# Mutations in a minibinder against a Salipaludibacillus lipoprotein

Target sequence: MSRMLLIIFMSSCFYLTSCGSQAIVSNYPFLDTDGEEDTAVTILFSDDHDYSTENNYYDALIDVQQKHPNKLSNVNIVSQTDTELVQFYEIEQFPTLLLVDDLEVMLRIEGEKDVTSIYSKLDSTVKKQQERSS

Starting binder sequence: PVAELRALIKRFGKNPKLKPAAQKAERLLENVDAGDDVLIQLIISYFLSNVRDYLREEREEASQ

The two are predicted to dock like this:
């Protein structure tokens, strides 16, 4: 009797723990790459009150895309007001650039950076992904 | 996508504060490989970021 009750209880606990991951992809379908192993999801978190520091991120992304076509997704711009995704990835500075694979953060660049610094980190990360899939 | 960016440049590119960003966006478009939609979207997002910054500055000056 008690063993069967314990099994039913444990099964119920498993269902409860899986809801969070499906909810985030439901609200943010761009996070689901559907098995594209060589394509990172690119997310730029933007502050509607200060766009002035974003140019270096765009310059670096453009340079990386020109060198490594088919490695990055379309850029996904997320406002600081989108508290669900901001909290999910624990964003504390703006701008913040993430490269994400299967919800996992592969690269995080925070705050005001120069183009060379952003490019170097992006280039390194993309090369690491490319080597993994070959 | 290219048509969208050219429409944005036509609408906002006459503004002196946005002229450098518009010129850069046009130079980048000259080097885009056919079918590189990700690059085109990056150029659009770059230009829109500069437009939003300009409009934010205009709002703040009007509030003073």
């Amino acid at each position: 009797m008690s063993r069967m009750l314990l099994i039913i209880f444990m099964s119920s606990c498993f269902y409860l723990t899986s809801c969070g991951s499906q909810a985030i992809v439901s609200n943010y379908p761009f996070l689901d790459t559907d098995g594209e192993e060589d394509t990172a999801v690119t997310i730029l978190f933007s502050d509607d009150h200060d766009y002035s520091t974003e140019n270096n991120y765009y310059d670096a992304l453009i340079d990386v895309q020109q060198k490594h076509p088919n490695k990055l997704s379309n850029v996904n711009i997320v406002s600081q007001t989108d508290t669900e995704l901001v909290q999910f990835y624990e964003i504390e500075q703006f701008p913040t650039l993430l490269l994400v694979d299967d919800l996992e953060v592969m690269l995080r660049i925070e705050g005001e950076k120069d183009v060379t610094s952003i490019y170097s980190k992006l280039d390194s990360t993309v090369k690491k992904q490319q080597e993994r899939s070959s | 996508p290219v048509a969208e960016l050219r429409a944005l440049i036509k609408r906002f590119g006459k503004n002196p504060k946005l002229k450098p960003a518009a010129q850069k966006a046009e130079r980048l478009l000259e080097n885009v490989d056919a079918g590189d939609d990700v690059l085109i979207q990056l150029i659009i997002s770059y230009f829109l970021s500069n437009v939003r910054d300009y409009l934010r500055e205009e709002r703040e000056e009007a509030s003073q």

The target was a small peptidoglycan-associated lipoprotein from Salipaludibacillus. The site comprised a helical stretch from E54 to Q66, flanked by loops at D48–S52 and L72–V75. The 64-residue binder laid helix 3 along this surface, with further contacts from helix 2 and the loop between them.

All structures and binding outcomes were computed rather than measured. Each mutant was made from the best design so far and compared with it, and mutations were carried forward only where stated.

## R52A

Binder R52, on helix 3, rested against target Y51. With alanine in its place, the complex was predicted to be about as stable as before. A52 still touched Y51, suggesting that arginine's length and charge added little.

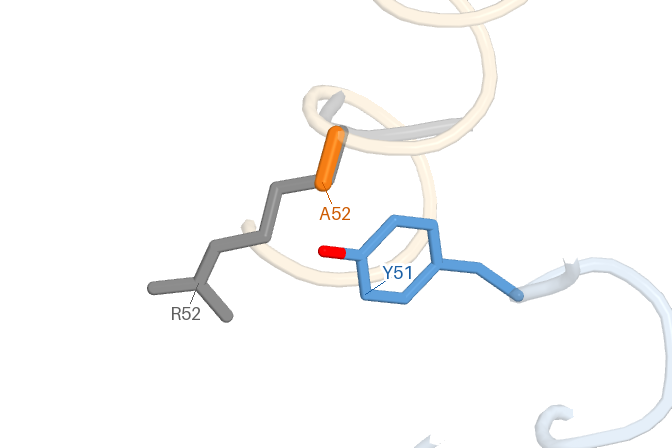
R52A beside target Y51, with the old side chain in gray, the new one in orange and the target in blue. Here and below, any dashes link polar atoms that lie close in one sampled model; the text follows the consensus of the predictions, so the two can differ.

## A21H

Binder A21, on helix 2, had no consistent contact with the target. The computed verdict on A21H was an improved binder, and the mutation was kept. H21 only grazed target N55, while binder D53 lost contact with target S52. These changes did not explain the gain.

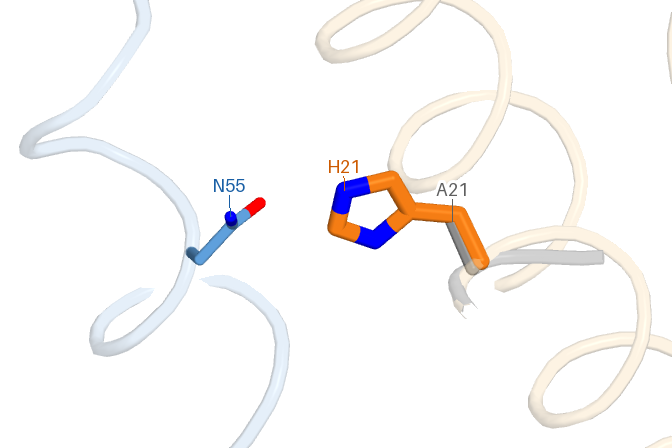
A21H shown with target N55.

## D53Q

Binder D53, on helix 3, lay against target Y51. The modelled grip of the D53Q mutant tightened, making it the best design so far. Q53 hydrogen-bonded to the backbone of target Y51 and leaned on both Y51 and S52. Glutamine is longer than aspartate, is neutral and can donate a hydrogen bond, which probably suited a target loop containing the acidic D48 and D50.

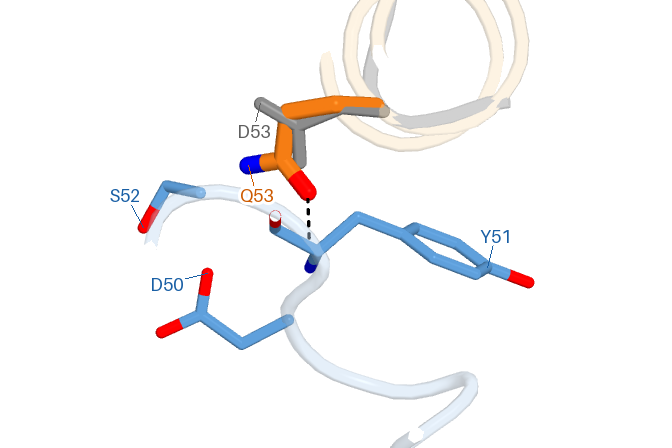
D53Q shown with target D50, Y51 and S52.

## L39A and R56L

Near the start of helix 3, binder L39 touched target I62, Q65 and Q66. Farther along, binder R56 lay against target H49 and hydrogen-bonded to its backbone. With L39A and R56L together, the complex was predicted to be more stable, and both were carried forward.

A39 only brushed target Q65, while L56 gave up the hydrogen bond and sat against target H49 and Y51. Target Q66 gained a backbone hydrogen bond with binder N31 and a contact with binder V32, and binder S49 left target Y58. Leucine may have suited the aromatic rings, and alanine may have let the end of helix 2 approach, but neither mutation was tested alone.

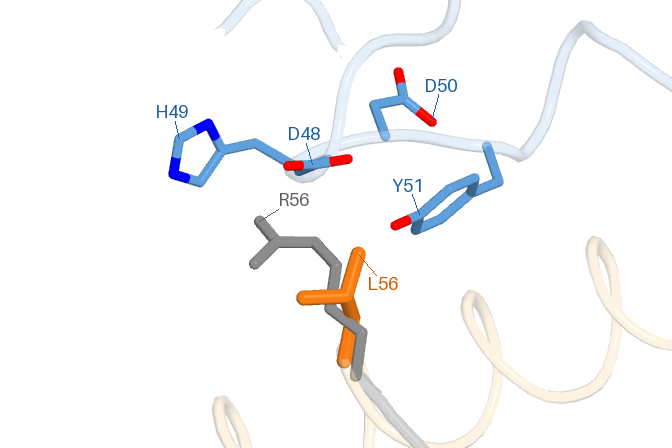
R56L shown with target D48, H49, D50 and Y51.

## D36Q

Binder D36, in the loop before helix 3, touched target Q65 and hydrogen-bonded to it. The prediction for D36Q was an impaired binder. Q36 lost Q65 and scarcely reached target Q66, which also lost its contacts with binder N31 and V32. The short aspartate probably held the loop in a position that supported those neighboring interactions.

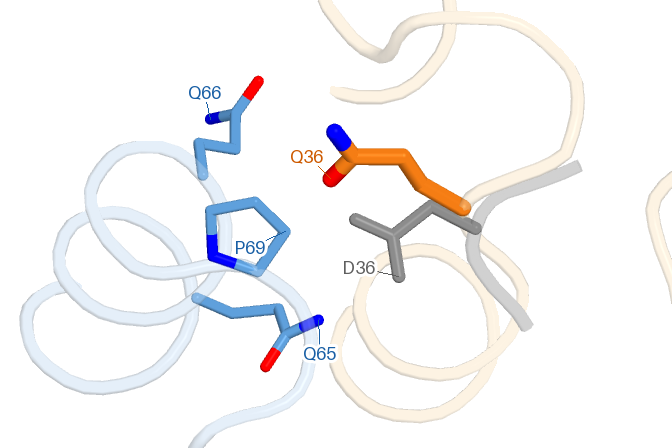
D36Q shown with target Q65, Q66 and P69.

## L28I

Binder L28, on helix 2, made a nonpolar contact with target I62. The predicted grip of the L28I mutant neither tightened nor loosened appreciably. I28 met the same residue, so the branching of the side chain appeared unimportant.

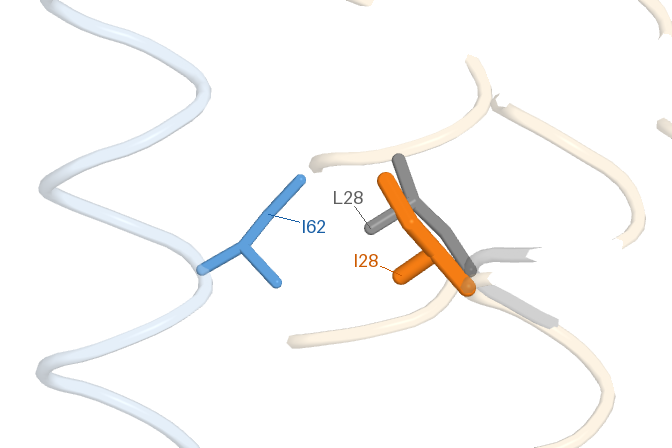
L28I shown with target I62.

## V38I

Binder V38, early in helix 3, sat against target Q65, S73 and N74. With isoleucine there, the complex was expected to be about as stable as before. I38 preserved these contacts, suggesting room for an extra carbon but no benefit from it.

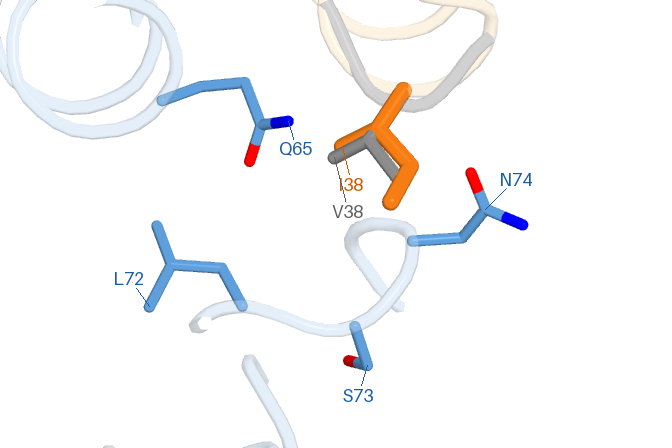
V38I shown with target Q65, L72, S73 and N74.

## L42Y and Y46D

In the middle of helix 3, binder L42 nestled among target L61, I62 and V75, and binder Y46 lay against target N55 and Y58. The computed verdict on L42Y with Y46D was a severely impaired binder. The mutant could not be placed reliably on the target, so its contacts were unknown. Adding bulk at a hydrophobic patch while exchanging an aromatic ring for a charge may have disrupted the center of the interface, though this mutant could not separate the effects.

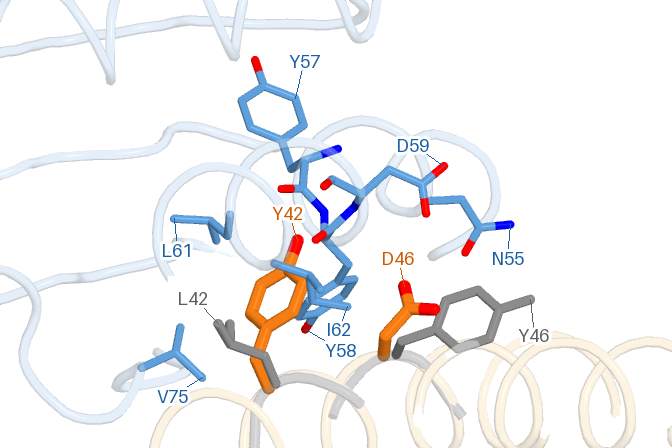
L42Y and Y46D laid onto the earlier design's pose, with target residues including N55, Y58, L61, I62 and V75.

## L28E

Binder L28, the helix 2 residue touching target I62, was next changed to glutamate. The modelled grip stayed about the same. E28 lost the nonpolar contact and sat near the like-charged target D59, and binder N50 lost its hydrogen bond to target N55. However, binder Y46 now touched and hydrogen-bonded to target D59, and binder S49 regained target Y58. The gains may have offset the losses.

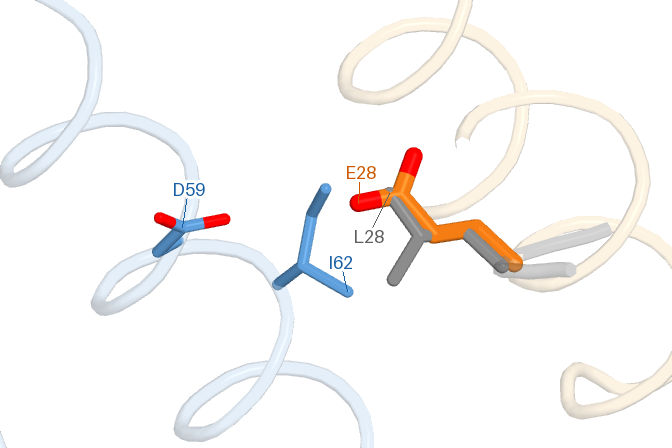
L28E shown with target D59 and I62.

## Q41N and L56I

On helix 3, binder Q41 only skimmed target N74, while binder L56 rested on target H49 and Y51. With Q41N and L56I, the predicted stability of the complex was essentially unchanged. N41 formed a hydrogen bond to N74, and I56 kept the leucine's partners. The new bond may have done little more than replace bonds to water.

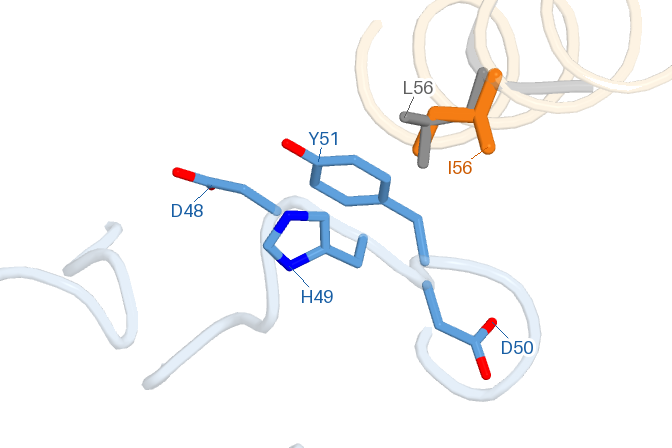
L56I from the double mutant, shown with target D48, H49, D50 and Y51.

## L56I

Binder L56, lying against target H49 and Y51, was then changed to isoleucine alone. The prediction was an equivalent binder. I56 again touched both residues, so either isomer appeared to serve. This also made it unlikely that L56I had masked a benefit from Q41N.

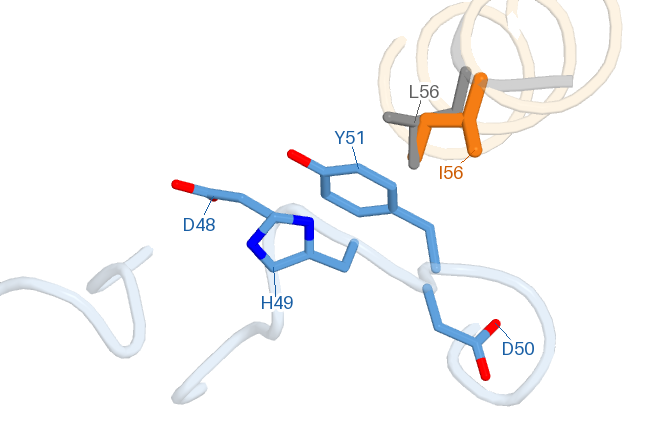
L56I shown with target D48, H49, D50 and Y51.

## N50F

Binder N50, on helix 3, hydrogen-bonded to target N55. The computed grip of the N50F mutant loosened. F50 lay against N55 without that bond, binder S49 lost its hydrogen bond to target E54, and binder Q53 and L56 no longer rested on target Y51. New contacts from binder I43, Y46 and S49 to target I62, D59 and Y58, respectively, did not compensate. Because L28E had lost the N55 bond without a net penalty, the likelier cause was a wider shift forced by the bulky ring.

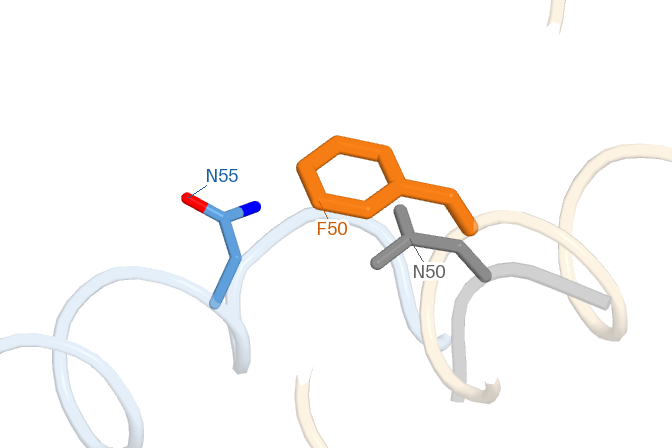
N50F shown with target N55.

## L56V

Binder L56, the partner of target H49 and Y51, was shortened to valine. The complex was predicted to remain about as stable. V56 still reached both residues, suggesting that a smaller aliphatic side chain was sufficient at this end of the site.

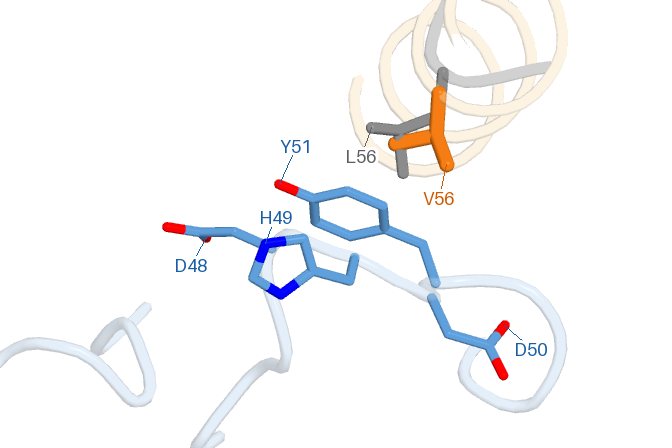
L56V shown with target D48, H49, D50 and Y51.

## N31D

Binder N31, at the end of helix 2, made a backbone hydrogen bond to target Q66. The computed verdict on N31D was an equivalent binder. D31 kept the bond, as was reasonable for an interaction that relied on the main chain.

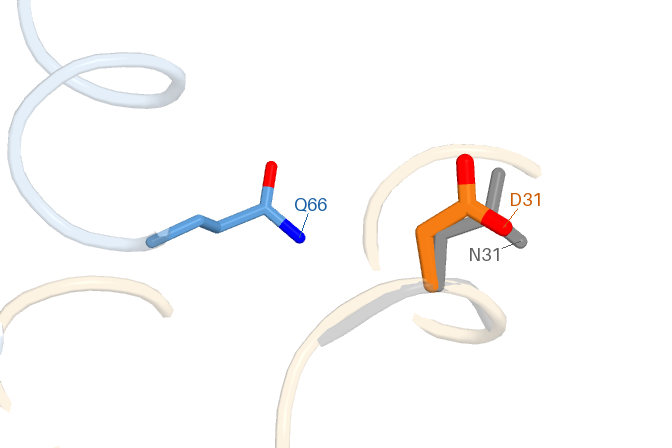
N31D shown with target Q66.

## Y46I

Binder Y46 lay against target N55 and Y58 at the center of the site. The predicted grip of the Y46I mutant loosened. I46 retained Y58 but not N55, and binder L28 parted from target I62, although binder S49 gained a hydrogen bond to the backbone of target Y51. The broad tyrosine ring probably covered the target helix better than a short, branched side chain could.

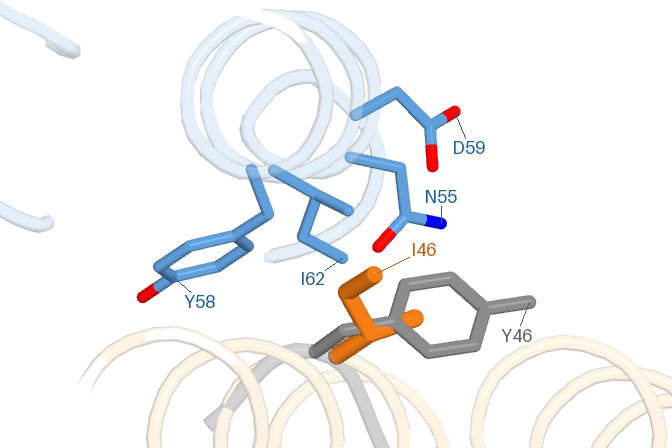
Y46I shown with target N55, Y58, D59 and I62.

## L42Y

Binder L42, seated among target L61, I62 and V75, was changed to tyrosine alone. The modelled complex was less stable. Y42 kept those partners, reached target Q65 and N74, and hydrogen-bonded to the backbone of target S73, while binder I43 gained target I62. The contacts did not explain the decline, though a large ring with a polar tip may have fitted the hydrophobic patch poorly. The loss was smaller than in the double mutant, implying that Y46D had added to the damage there.

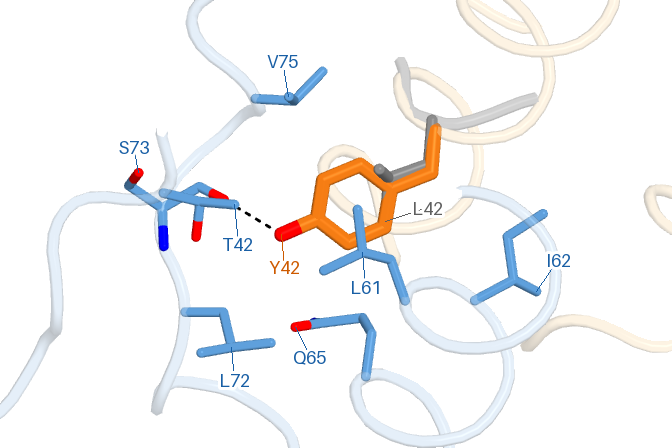
L42Y shown with target residues including L61, I62, Q65, S73 and V75.

## V38E

Binder V38 bridged Q65 on the target helix and S73 and N74 in the following target loop. The prediction for V38E was an impaired binder. E38 touched only Q65. Since valine and isoleucine both held the loop contacts, the position appeared to prefer a branched nonpolar side chain to a flexible, charged one.

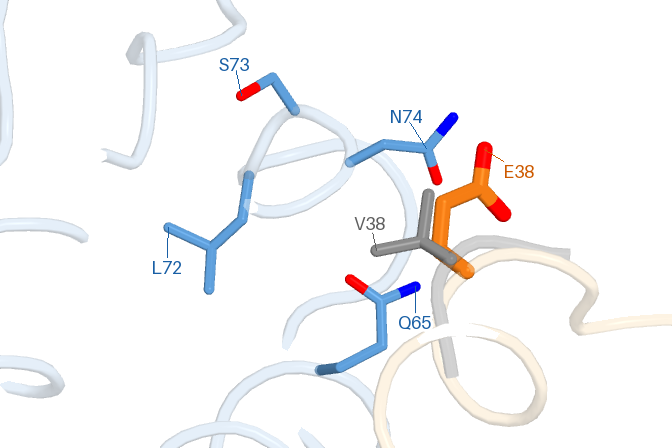
V38E shown with target Q65, L72, S73 and N74.

## R52M

Binder R52, resting on target Y51, was replaced with methionine. The modelled grip was neither clearly tighter nor looser. M52 kept the contact, as alanine had, supporting the inference that this position did not need a positive charge.

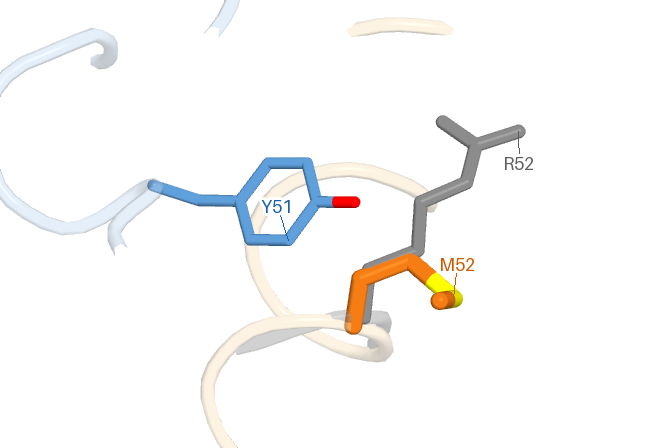
R52M shown with target Y51.

## Q53R

Binder Q53 touched target Y51 and S52 and hydrogen-bonded to the Y51 backbone. With arginine there, the complex was predicted to be far less stable. R53 lost Y51 and only grazed S52, and binder L56 lost target H49. Although the target loop was acidic, a positive charge did not help. Arginine was probably too long to reproduce glutamine's fit against the backbone.

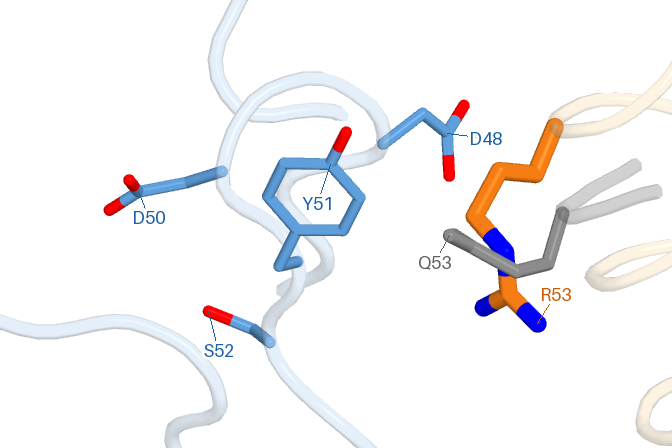
Q53R shown with target D48, D50, Y51 and S52.

## The design carrying A21H, L39A, D53Q and R56L

Best overall sequence: PVAELRALIKRFGKNPKLKPHAQKAERLLENVDAGDDVAIQLIISYFLSNVRQYLLEEREEASQ

This design was predicted to bind far better than the starting binder, and its interface was modelled with confidence.

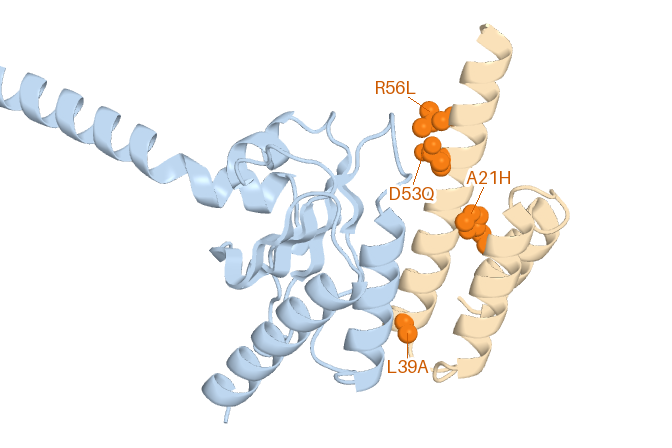
The whole final complex, with the target in pale blue, the binder in pale orange and the side chains that differ from the start as orange spheres.

## What the predictions favored

At the center of the site, the predictions favored leucine at binder position 42 against target L61, I62 and V75, and tyrosine at binder position 46 against target N55 and Y58. At the ends, they favored valine or isoleucine at binder position 38, beside target S73 and N74, and accepted leucine, isoleucine or valine at binder position 56, against target H49 and Y51.

The preferred polar residues were those that formed hydrogen bonds: binder D36 with target Q65, binder N50 with target N55, and binder Q53 with the backbone of target Y51. Binder K24 formed a salt bridge with target D59, binder S45 touched target Y58 and binder S49 hydrogen-bonded to target E54, but these positions were never varied. Binder H21 was favored for unclear reasons, and A39 was introduced only together with L56. Binder positions 28, 31, 41 and 52 tolerated the substitutions tried.

On the binder, the predictions argued against aromatic bulk at 42 or 50, loss of the ring at 46, glutamate at 38, glutamine at 36 and, especially, arginine at 53.